# Reading a minibinder's interface with NADH-quinone oxidoreductase subunit C

The target was NADH-quinone oxidoreductase subunit C from the Bacteroidota/Chlorobiota group, or possibly one domain of it.

Target sequence: MTQQVKQALAAYDVVREKFGDAVSAFDSNETMPFFEVLDTDQWPDIALFMRDHPKLKFNYMACLSGVDYPQEEKLGIVCNLESVAALGHRVAVKVRCSRDGGSIPSVACVWHTANWHEREAYDMFGMLFSGHPDLRRILCPEDWEGFPLRKDYKVQETYHGIKVPY

Starting binder, 78 residues: REFIERQIEKARELIKGSPEMLDLFNKMIELPKKAREYYKQLRLALAKAAQNGDEYYWVQAKEAIATVFLWLDDNYGQ

Predicted starting complex, target first:
């Protein structure tokens, strides 16, 4: 187990102690060690705890990425969290929602960068972020049809009005 | 800045197998006032690659690329 994975596991243990079954078992993935928030309504409280707890201090959200899981009928996010002051202090957090009309509580109030990334995920995947202060399309035009990063999206039909070559 | 340069290197390594993505990424850096347009095209290319790829690999690529984009957008964007 690498030092990065060991640090992530230590952080997870603190979160697990507070939130119990609201979070999944830790996954020691060497590329991206992670856990999942199972009780999505608690995601903002978990996020705030991870940002502010003295042993955690995840004060930088490096990225929030939308993900499509069509075979599970789910969408999700992957949040990469770290600390500006502590090199190698990172962990990933996954949150999932229903693929049809699903909503995840916004954490834009916890990390400023979440504002932009949640808009990107909404724009590209169609998941909602409840409580987001300005949830609207940011990369696609407002009248764009569909969500281009979903795995069943027909990207070949409309690309600047020109069919995409194979 | 040392952090951003590391993210640029990481992004290039992760997408080096795709000339299209590498070209878009380089243009995003070289033309920072148009970075949003190149980032959008790059995100679409990443999604296409991820349809048959390893989710964690492409999430890491997106992280590096988005980090560079947001830095450019904060420093050169409108």
């Amino acid at each position: 187990m690498t030092q990065q994975v060991k640090q992530a596991l230590a952080a997870y243990d603190v979160v697990r102690e507070k939130f119990g079954d609201a979070v999944s078992a830790f996954d020691s993935n060497e590329t991206m060690p992670f856990f999942e928030v199972l009780d999505t309504d608690q995601w903002p409280d978990i996020a705030l705890f991870m940002r502010d707890h003295p042993k955690l201090k995840f004060n930088y959200m490096a990225c929030l990425s939308g993900v499509d899981y069509p075979q599970e009928e789910k969408l999700g996010i992957v949040c990469n969290l770290e600390s500006v002051a502590a090199l190698g202090h990172r962990v990933a957090v996954k949150v999932r929602c229903s693929r049809d009309g699903g909503s995840i509580p916004s954490v834009a109030c916890v990390w400023h960068t979440a504002n932009w990334h949640e808009r990107e995920a909404y724009d590209m995947f169609g998941m909602l972020f409840s409580g987001h202060p300005d949830l609207r399309r940011i990369l696609c035009p407002e009248d764009w049809e569909g969500f281009p990063l979903r795995k069943d999206y027909k990207v070949q039909e409309t690309y600047h009005g020109i069919k995409v070559p194979y | 800045r040392e952090f951003i340069e590391r993210q640029i290197e990481k992004a290039r390594e992760l997408i080096k197998g795709s000339p299209e993505m590498l070209d878009l990424f380089n243009k995003m850096i070289e033309l920072p006032k148009k970075a949003r347009e190149y980032y959008k095209q790059l995100r679409l290319a990443l999604a296409k690659a991820a349809q048959n790829g390893d989710e964690y690999y492409w999430v890491q690529a997106k992280e590096a690329i988005a980090t560079v984009f947001l830095w450019l957008d904060d420093n050169y964007g409108q």

All structures and binding outcomes here came from predictions of the interface, and none was tested by experiment.

The binder met the target with two helices. Helix 3 lay against the target's helical Trp116 and Glu120 and its loop residues Leu139, Pro148 and Leu149. Helix 4 crossed the target's strands around Cys63 and reached a loop at Thr31 and Met32. Each mutant was made from, and compared with, the best design so far, called the working design.

## Helix 4 and the neighbouring loops

The first mutant combined F3L and L70R. Binder Phe3 had grazed target Tyr60, and binder Leu70 had rested on target Trp116 and His117. This variant was predicted to bind much like the working design and was set aside. Leu3 made no lasting contact, and Arg70 kept only target Trp116. Elsewhere, binder Lys62 lost a hydrogen bond to target His117 while binder Gln60 gained one to the backbone of target Thr31, so the changes may have cancelled.

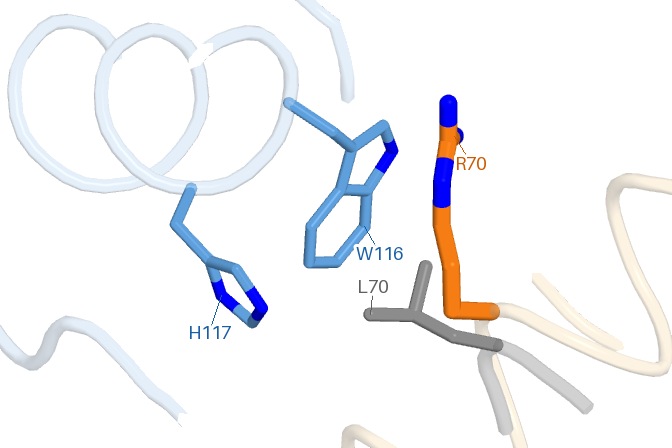
L70R beside target Trp116 and His117, with the old side chain gray, the new one orange and target residues blue. Only one of the repeated predictions is pictured each time, with dashes for its possible hydrogen bonds; only those that persist from model to model count as bonds in the text.

Y56E and K62H came together. Binder Tyr56 had lain against target Met32 and Phe34. Binder Lys62 had touched target Cys63, hydrogen-bonded to His117 and the Leu64 backbone, and formed a salt bridge with Glu120. Under these mutations, predicted binding was better, and both were kept. Glu56 hydrogen-bonded to target Asn29 and touched Thr31 and Met32, while His62 sat against target Cys63 and hydrogen-bonded to Ser65 and Glu120. Binder Val59 also reached target Met32. Histidine's ring can bridge two polar partners, which may have helped, but neither mutation was tested alone.

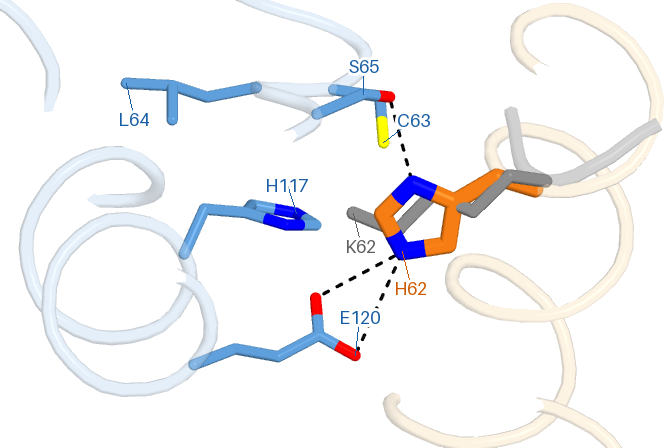
K62H among target Cys63, Leu64, Ser65, His117 and Glu120.

On helix 3, K40L was paired with L44Y. Binder Lys40 had skimmed target Leu139, Cys140 and Pro141, and binder Leu44 had leaned on target Pro148 and Leu149. With the pair introduced, the computed verdict was essentially no change, and neither was retained. Leu40 met target Met124, and Tyr44 met target Leu149 and Tyr166, but these contacts brought no evident advantage.

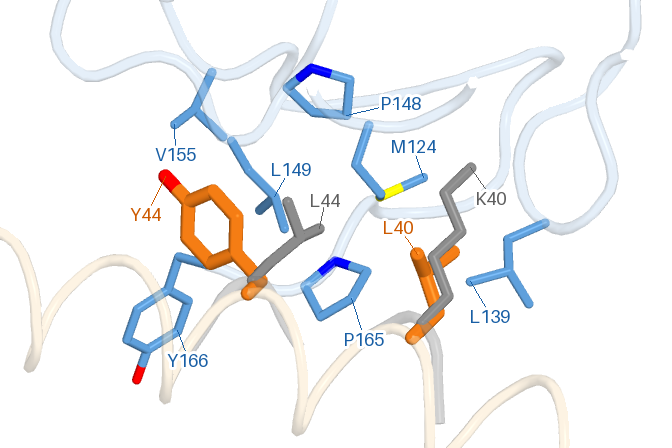
L44Y and K40L near target Met124, Leu139, Pro148, Leu149 and Tyr166.

## Around target Arg90 and Glu120

E63F replaced a binder glutamate that had touched target Ala62 and Cys63, hydrogen-bonded to Asn80 and formed a salt bridge with Arg90, although it lay near the similarly charged Glu82. The mutation was predicted to impair binding severely and was dropped. The mutant could not be placed reliably on the target, so its contacts were unknown. A bulky, uncharged ring presumably could not serve glutamate's polar partners.

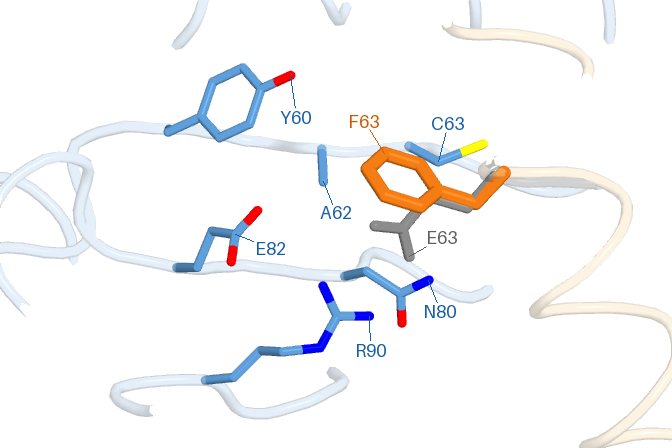
E63F, laid onto the earlier design's pose, near target Ala62, Cys63, Asn80, Glu82 and Arg90.

R43L removed a binder arginine that had formed a salt bridge with target Glu120 and touched Leu149. Of the two designs, the better predicted binder was the mutant, which became the working design. Leu43 only brushed target Glu120, Leu139 and Leu149. However, binder Arg36 now touched target Leu139, and binder Glu56 and Trp58 gained hydrogen bonds to target Thr31 and the Gly66 backbone, respectively, while some packing elsewhere was lost. The shorter side chain may have let the helices settle more favorably, outweighing the salt bridge.

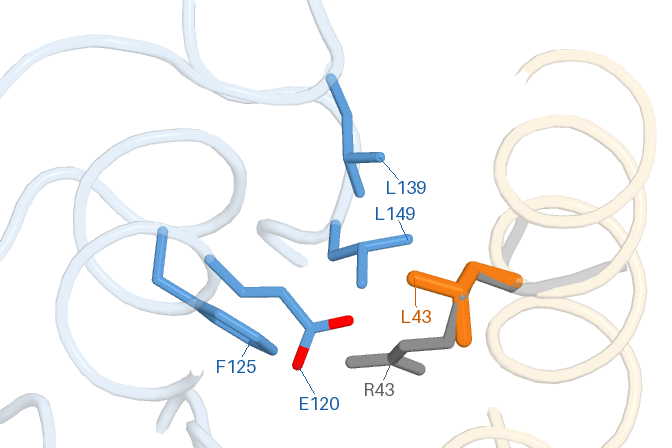
R43L beside target Glu120, Phe125, Leu139 and Leu149.

H62M changed the binder histidine that had linked target Ser65 and Glu120. This variant was modelled as a far weaker binder than the working design, so His62 stayed. Met62 made only glancing contacts, and binder Glu63 lost its hydrogen bond to target Asn80. Both lysine and histidine had offered a polar partner to target Glu120, and methionine's inability to do so was the likely cost.

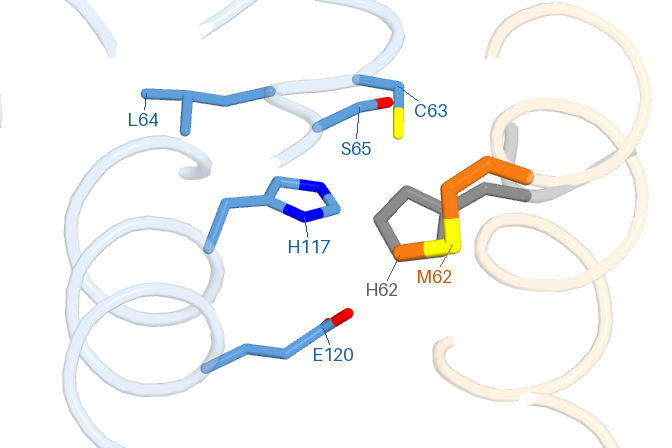
H62M among target Cys63, Ser65, His117 and Glu120.

F3I altered the helix 1 residue that had grazed target Tyr60. Under F3I, computed binding was largely unaffected, and Phe3 remained. Ile3 had no persistent target contact, suggesting that this position contributed little to the interface.

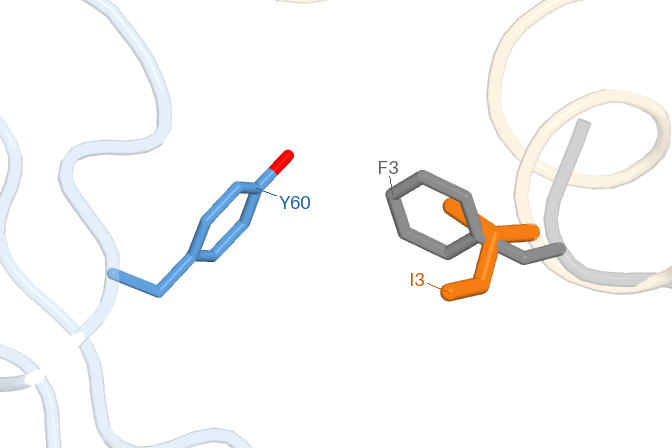
F3I near target Tyr60.

Y39R was combined with L70F. Binder Tyr39 had nestled against target Trp116, Glu120 and Leu139, hydrogen-bonding to Glu120, while binder Leu70 had covered target Trp116 and His117. The predicted verdict was a large impairment, and the pair was discarded. Arg39 kept target Trp116 and formed a salt bridge with Glu120 but lost Leu139, and binder Arg36 lost its hydrogen bond to the backbone of target Ile138. Phe70 kept leucine's partners. Loss of the tyrosine ring was therefore the likelier cause, though it was not isolated.

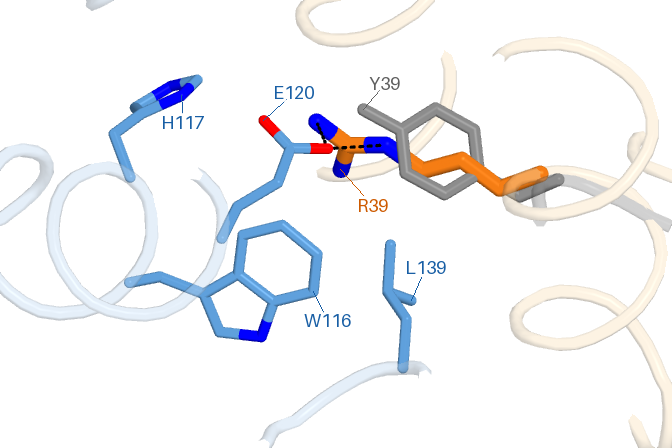
Y39R beside target Trp116, His117, Glu120 and Leu139.

## Helix 3 and the surface around target Met124 and Pro148

R1S and K40L were introduced together. Binder Arg1 had made no stable target contact, and Lys40 still only skimmed target Leu139, Cys140 and Pro141. The pair was predicted to improve binding greatly, and both entered the working design. Ser1 stayed off the interface, whereas Leu40 settled against target Met124 and Leu139, plausibly a good hydrophobic match. Yet K40L had brought no gain earlier, alongside L44Y and with Arg43 still present. Its effect may have depended on those binder neighbours, and a contribution from R1S could not be excluded.

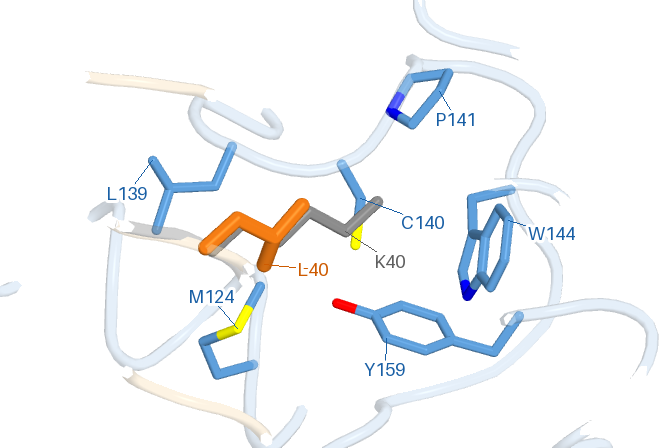
K40L near target Met124, Leu139, Cys140 and Pro141.

Q41F and L70W changed a binder glutamine with no regular target partner and the leucine on target Trp116 and His117. Between mutant and working design, the prediction favored neither, so the design stood. Phe41 reached target Val164, and Trp70 touched target Trp116 and Ile138 and hydrogen-bonded to Glu120. Binder Phe69 and Glu63, however, lost their packing against target Trp116 and Ala62, respectively, perhaps offsetting the gains.

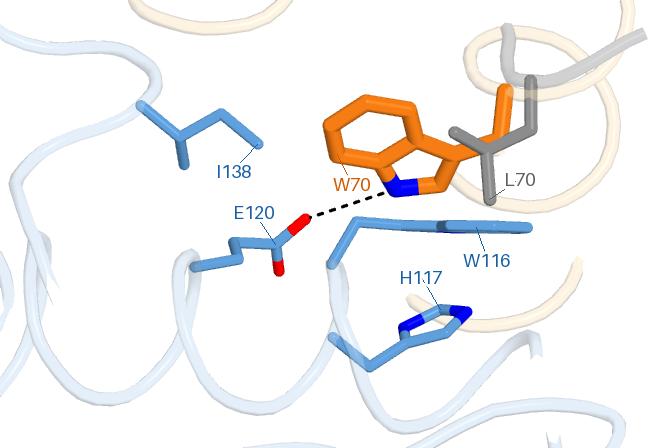
L70W beside target Trp116, His117, Glu120 and Ile138.

R12K came with L44I. Binder Arg12 had lain off the interface, and Leu44 by now touched only target Pro148. The variant was about level with the working design in predicted binding and was not kept. Lys12 found no target partner, while Ile44 touched both target Pro148 and Leu149. Both substitutions conserved the original chemistry, which probably explained the tolerance.

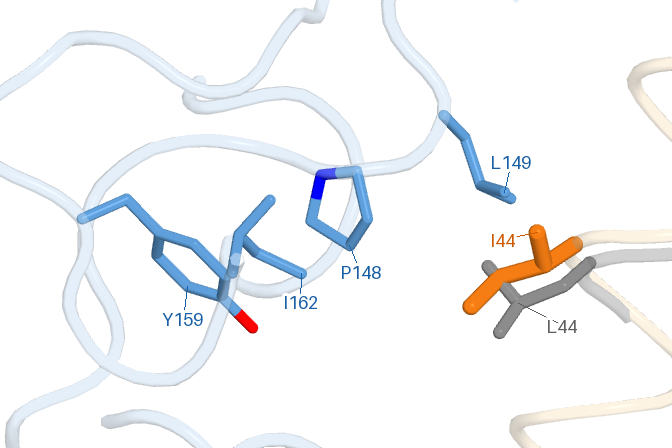
L44I near target Pro148, Leu149, Tyr159 and Ile162.

L44F put a ring in place of the same binder leucine on target Pro148. Under this mutation, modelled binding was about the same, and leucine stayed. Phe44 spread across target Pro148, Leu149 and Ile162, so broader packing here seemed to offer little.

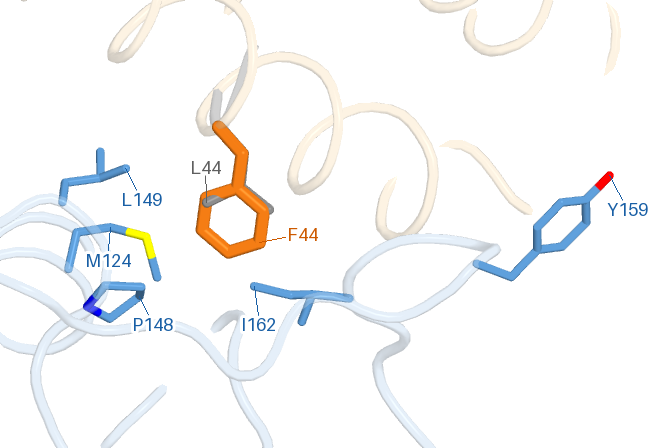
L44F near target Met124, Pro148, Leu149 and Ile162.

## Helix 1 and the surface around target Gly66 and Leu149

I4V shortened a binder side chain in helix 1 that had no consistent target contact. The computed verdict was no appreciable change, and Ile4 was retained. Val4 likewise stayed off the target, as might be expected of a small change outside the interface.

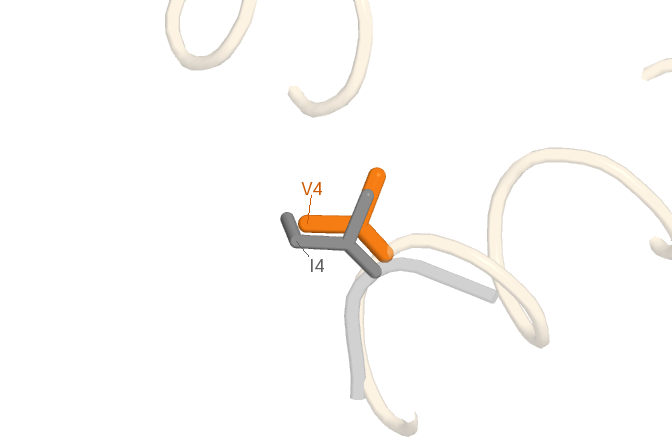
I4V, with no target residue close enough to be drawn.

W58Y replaced the binder tryptophan that had hydrogen-bonded to the backbone of target Gly66 and rested on Phe125 and Leu149. It made little difference to predicted binding and was not adopted. Tyr58 only brushed target Ser65, Gly66 and Leu149. The contacts did not explain why this loss was tolerated.

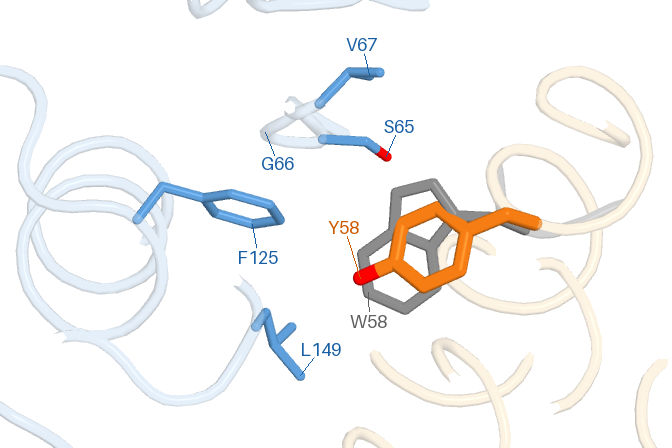
W58Y beside target Ser65, Gly66, Phe125 and Leu149.

L44R and F69L changed binder residues that had touched target Pro148 and Trp116, respectively. Neither mutant nor working design emerged as the better predicted binder, so the latter stayed. Leu69 kept target Trp116. Arg44 stretched over target Pro148, Leu149, Tyr153 and Tyr166, hydrogen-bonding to the Tyr166 backbone. In a possible trade-off, binder Leu40 lost target Leu139 and binder Ala47 lost target Leu149.

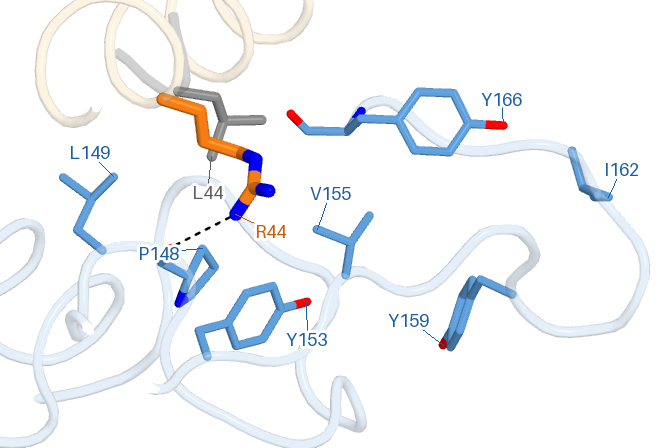
L44R among target Pro148, Leu149, Tyr153 and Tyr166.

R36K was paired with W58Y. Binder Arg36 had hydrogen-bonded to the backbone of target Ile138 and touched Leu139, while binder Trp58 had engaged target Gly66, Phe125 and Leu149. This variant was expected to bind about as well as the working design and was left aside. Lys36 reproduced arginine's contacts, suggesting that either long hydrogen-bond donor could serve, and Tyr58 again made only light contact.

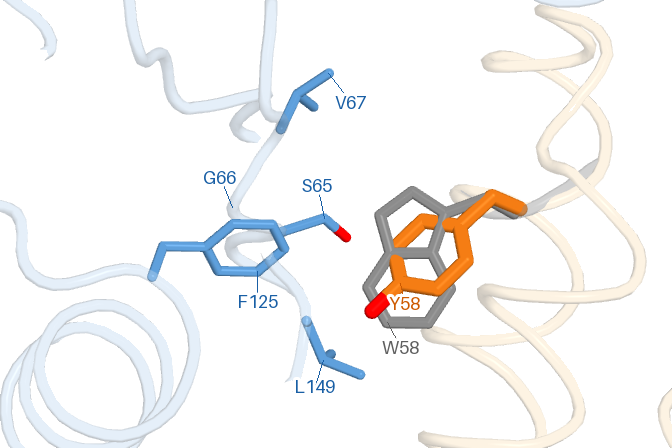
W58Y, made together with R36K, near target Ser65, Gly66, Phe125 and Leu149.

## What the target surface favored

The best design overall carried R1S, K40L, R43L, Y56E and K62H. It was predicted to bind far better than the starting binder, with a confidently modelled interface.

Its sequence: SEFIERQIEKARELIKGSPEMLDLFNKMIELPKKAREYYLQLLLALAKAAQNGDEEYWVQAHEAIATVFLWLDDNYGQ

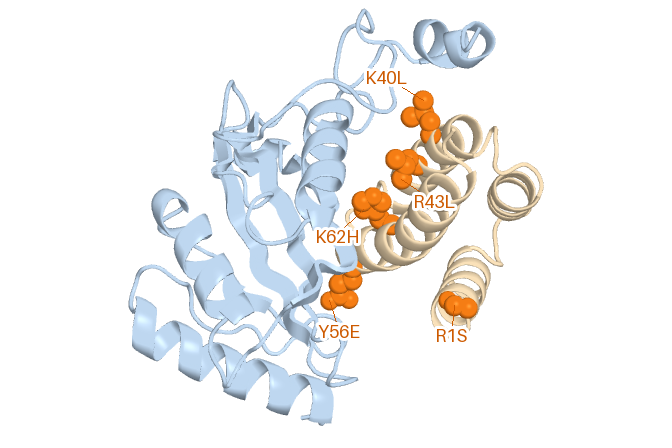
The whole final complex, with the target pale blue, the binder pale orange and side chains that differ from the start as orange spheres.

On binder helix 4, the predictions favored polar side chains matched to their partners: His62 between target Ser65 and Glu120, and Glu63 against target Asn80 and Arg90. Binder Glu56 hydrogen-bonded to target Asn29 and Thr31, although its effect was never separated from that of K62H.

On helix 3, they favored designs with Tyr39 against target Trp116, Glu120 and Leu139, and with binder Leu40 on target Met124 and Leu139, both inferred from paired mutations. At binder position 43, leucine was preferred to arginine despite the lost salt bridge.

Binder positions 3, 36, 44, 58, 69 and 70 each accepted at least one substitution without a predicted gain. The changes to avoid were the nonpolar replacements H62M and E63F and the combination of Y39R with L70F. Overall, the predictions favored a preserved polar network on helix 4 beside hydrophobic packing on helix 3, while extra contacts alone were often not enough.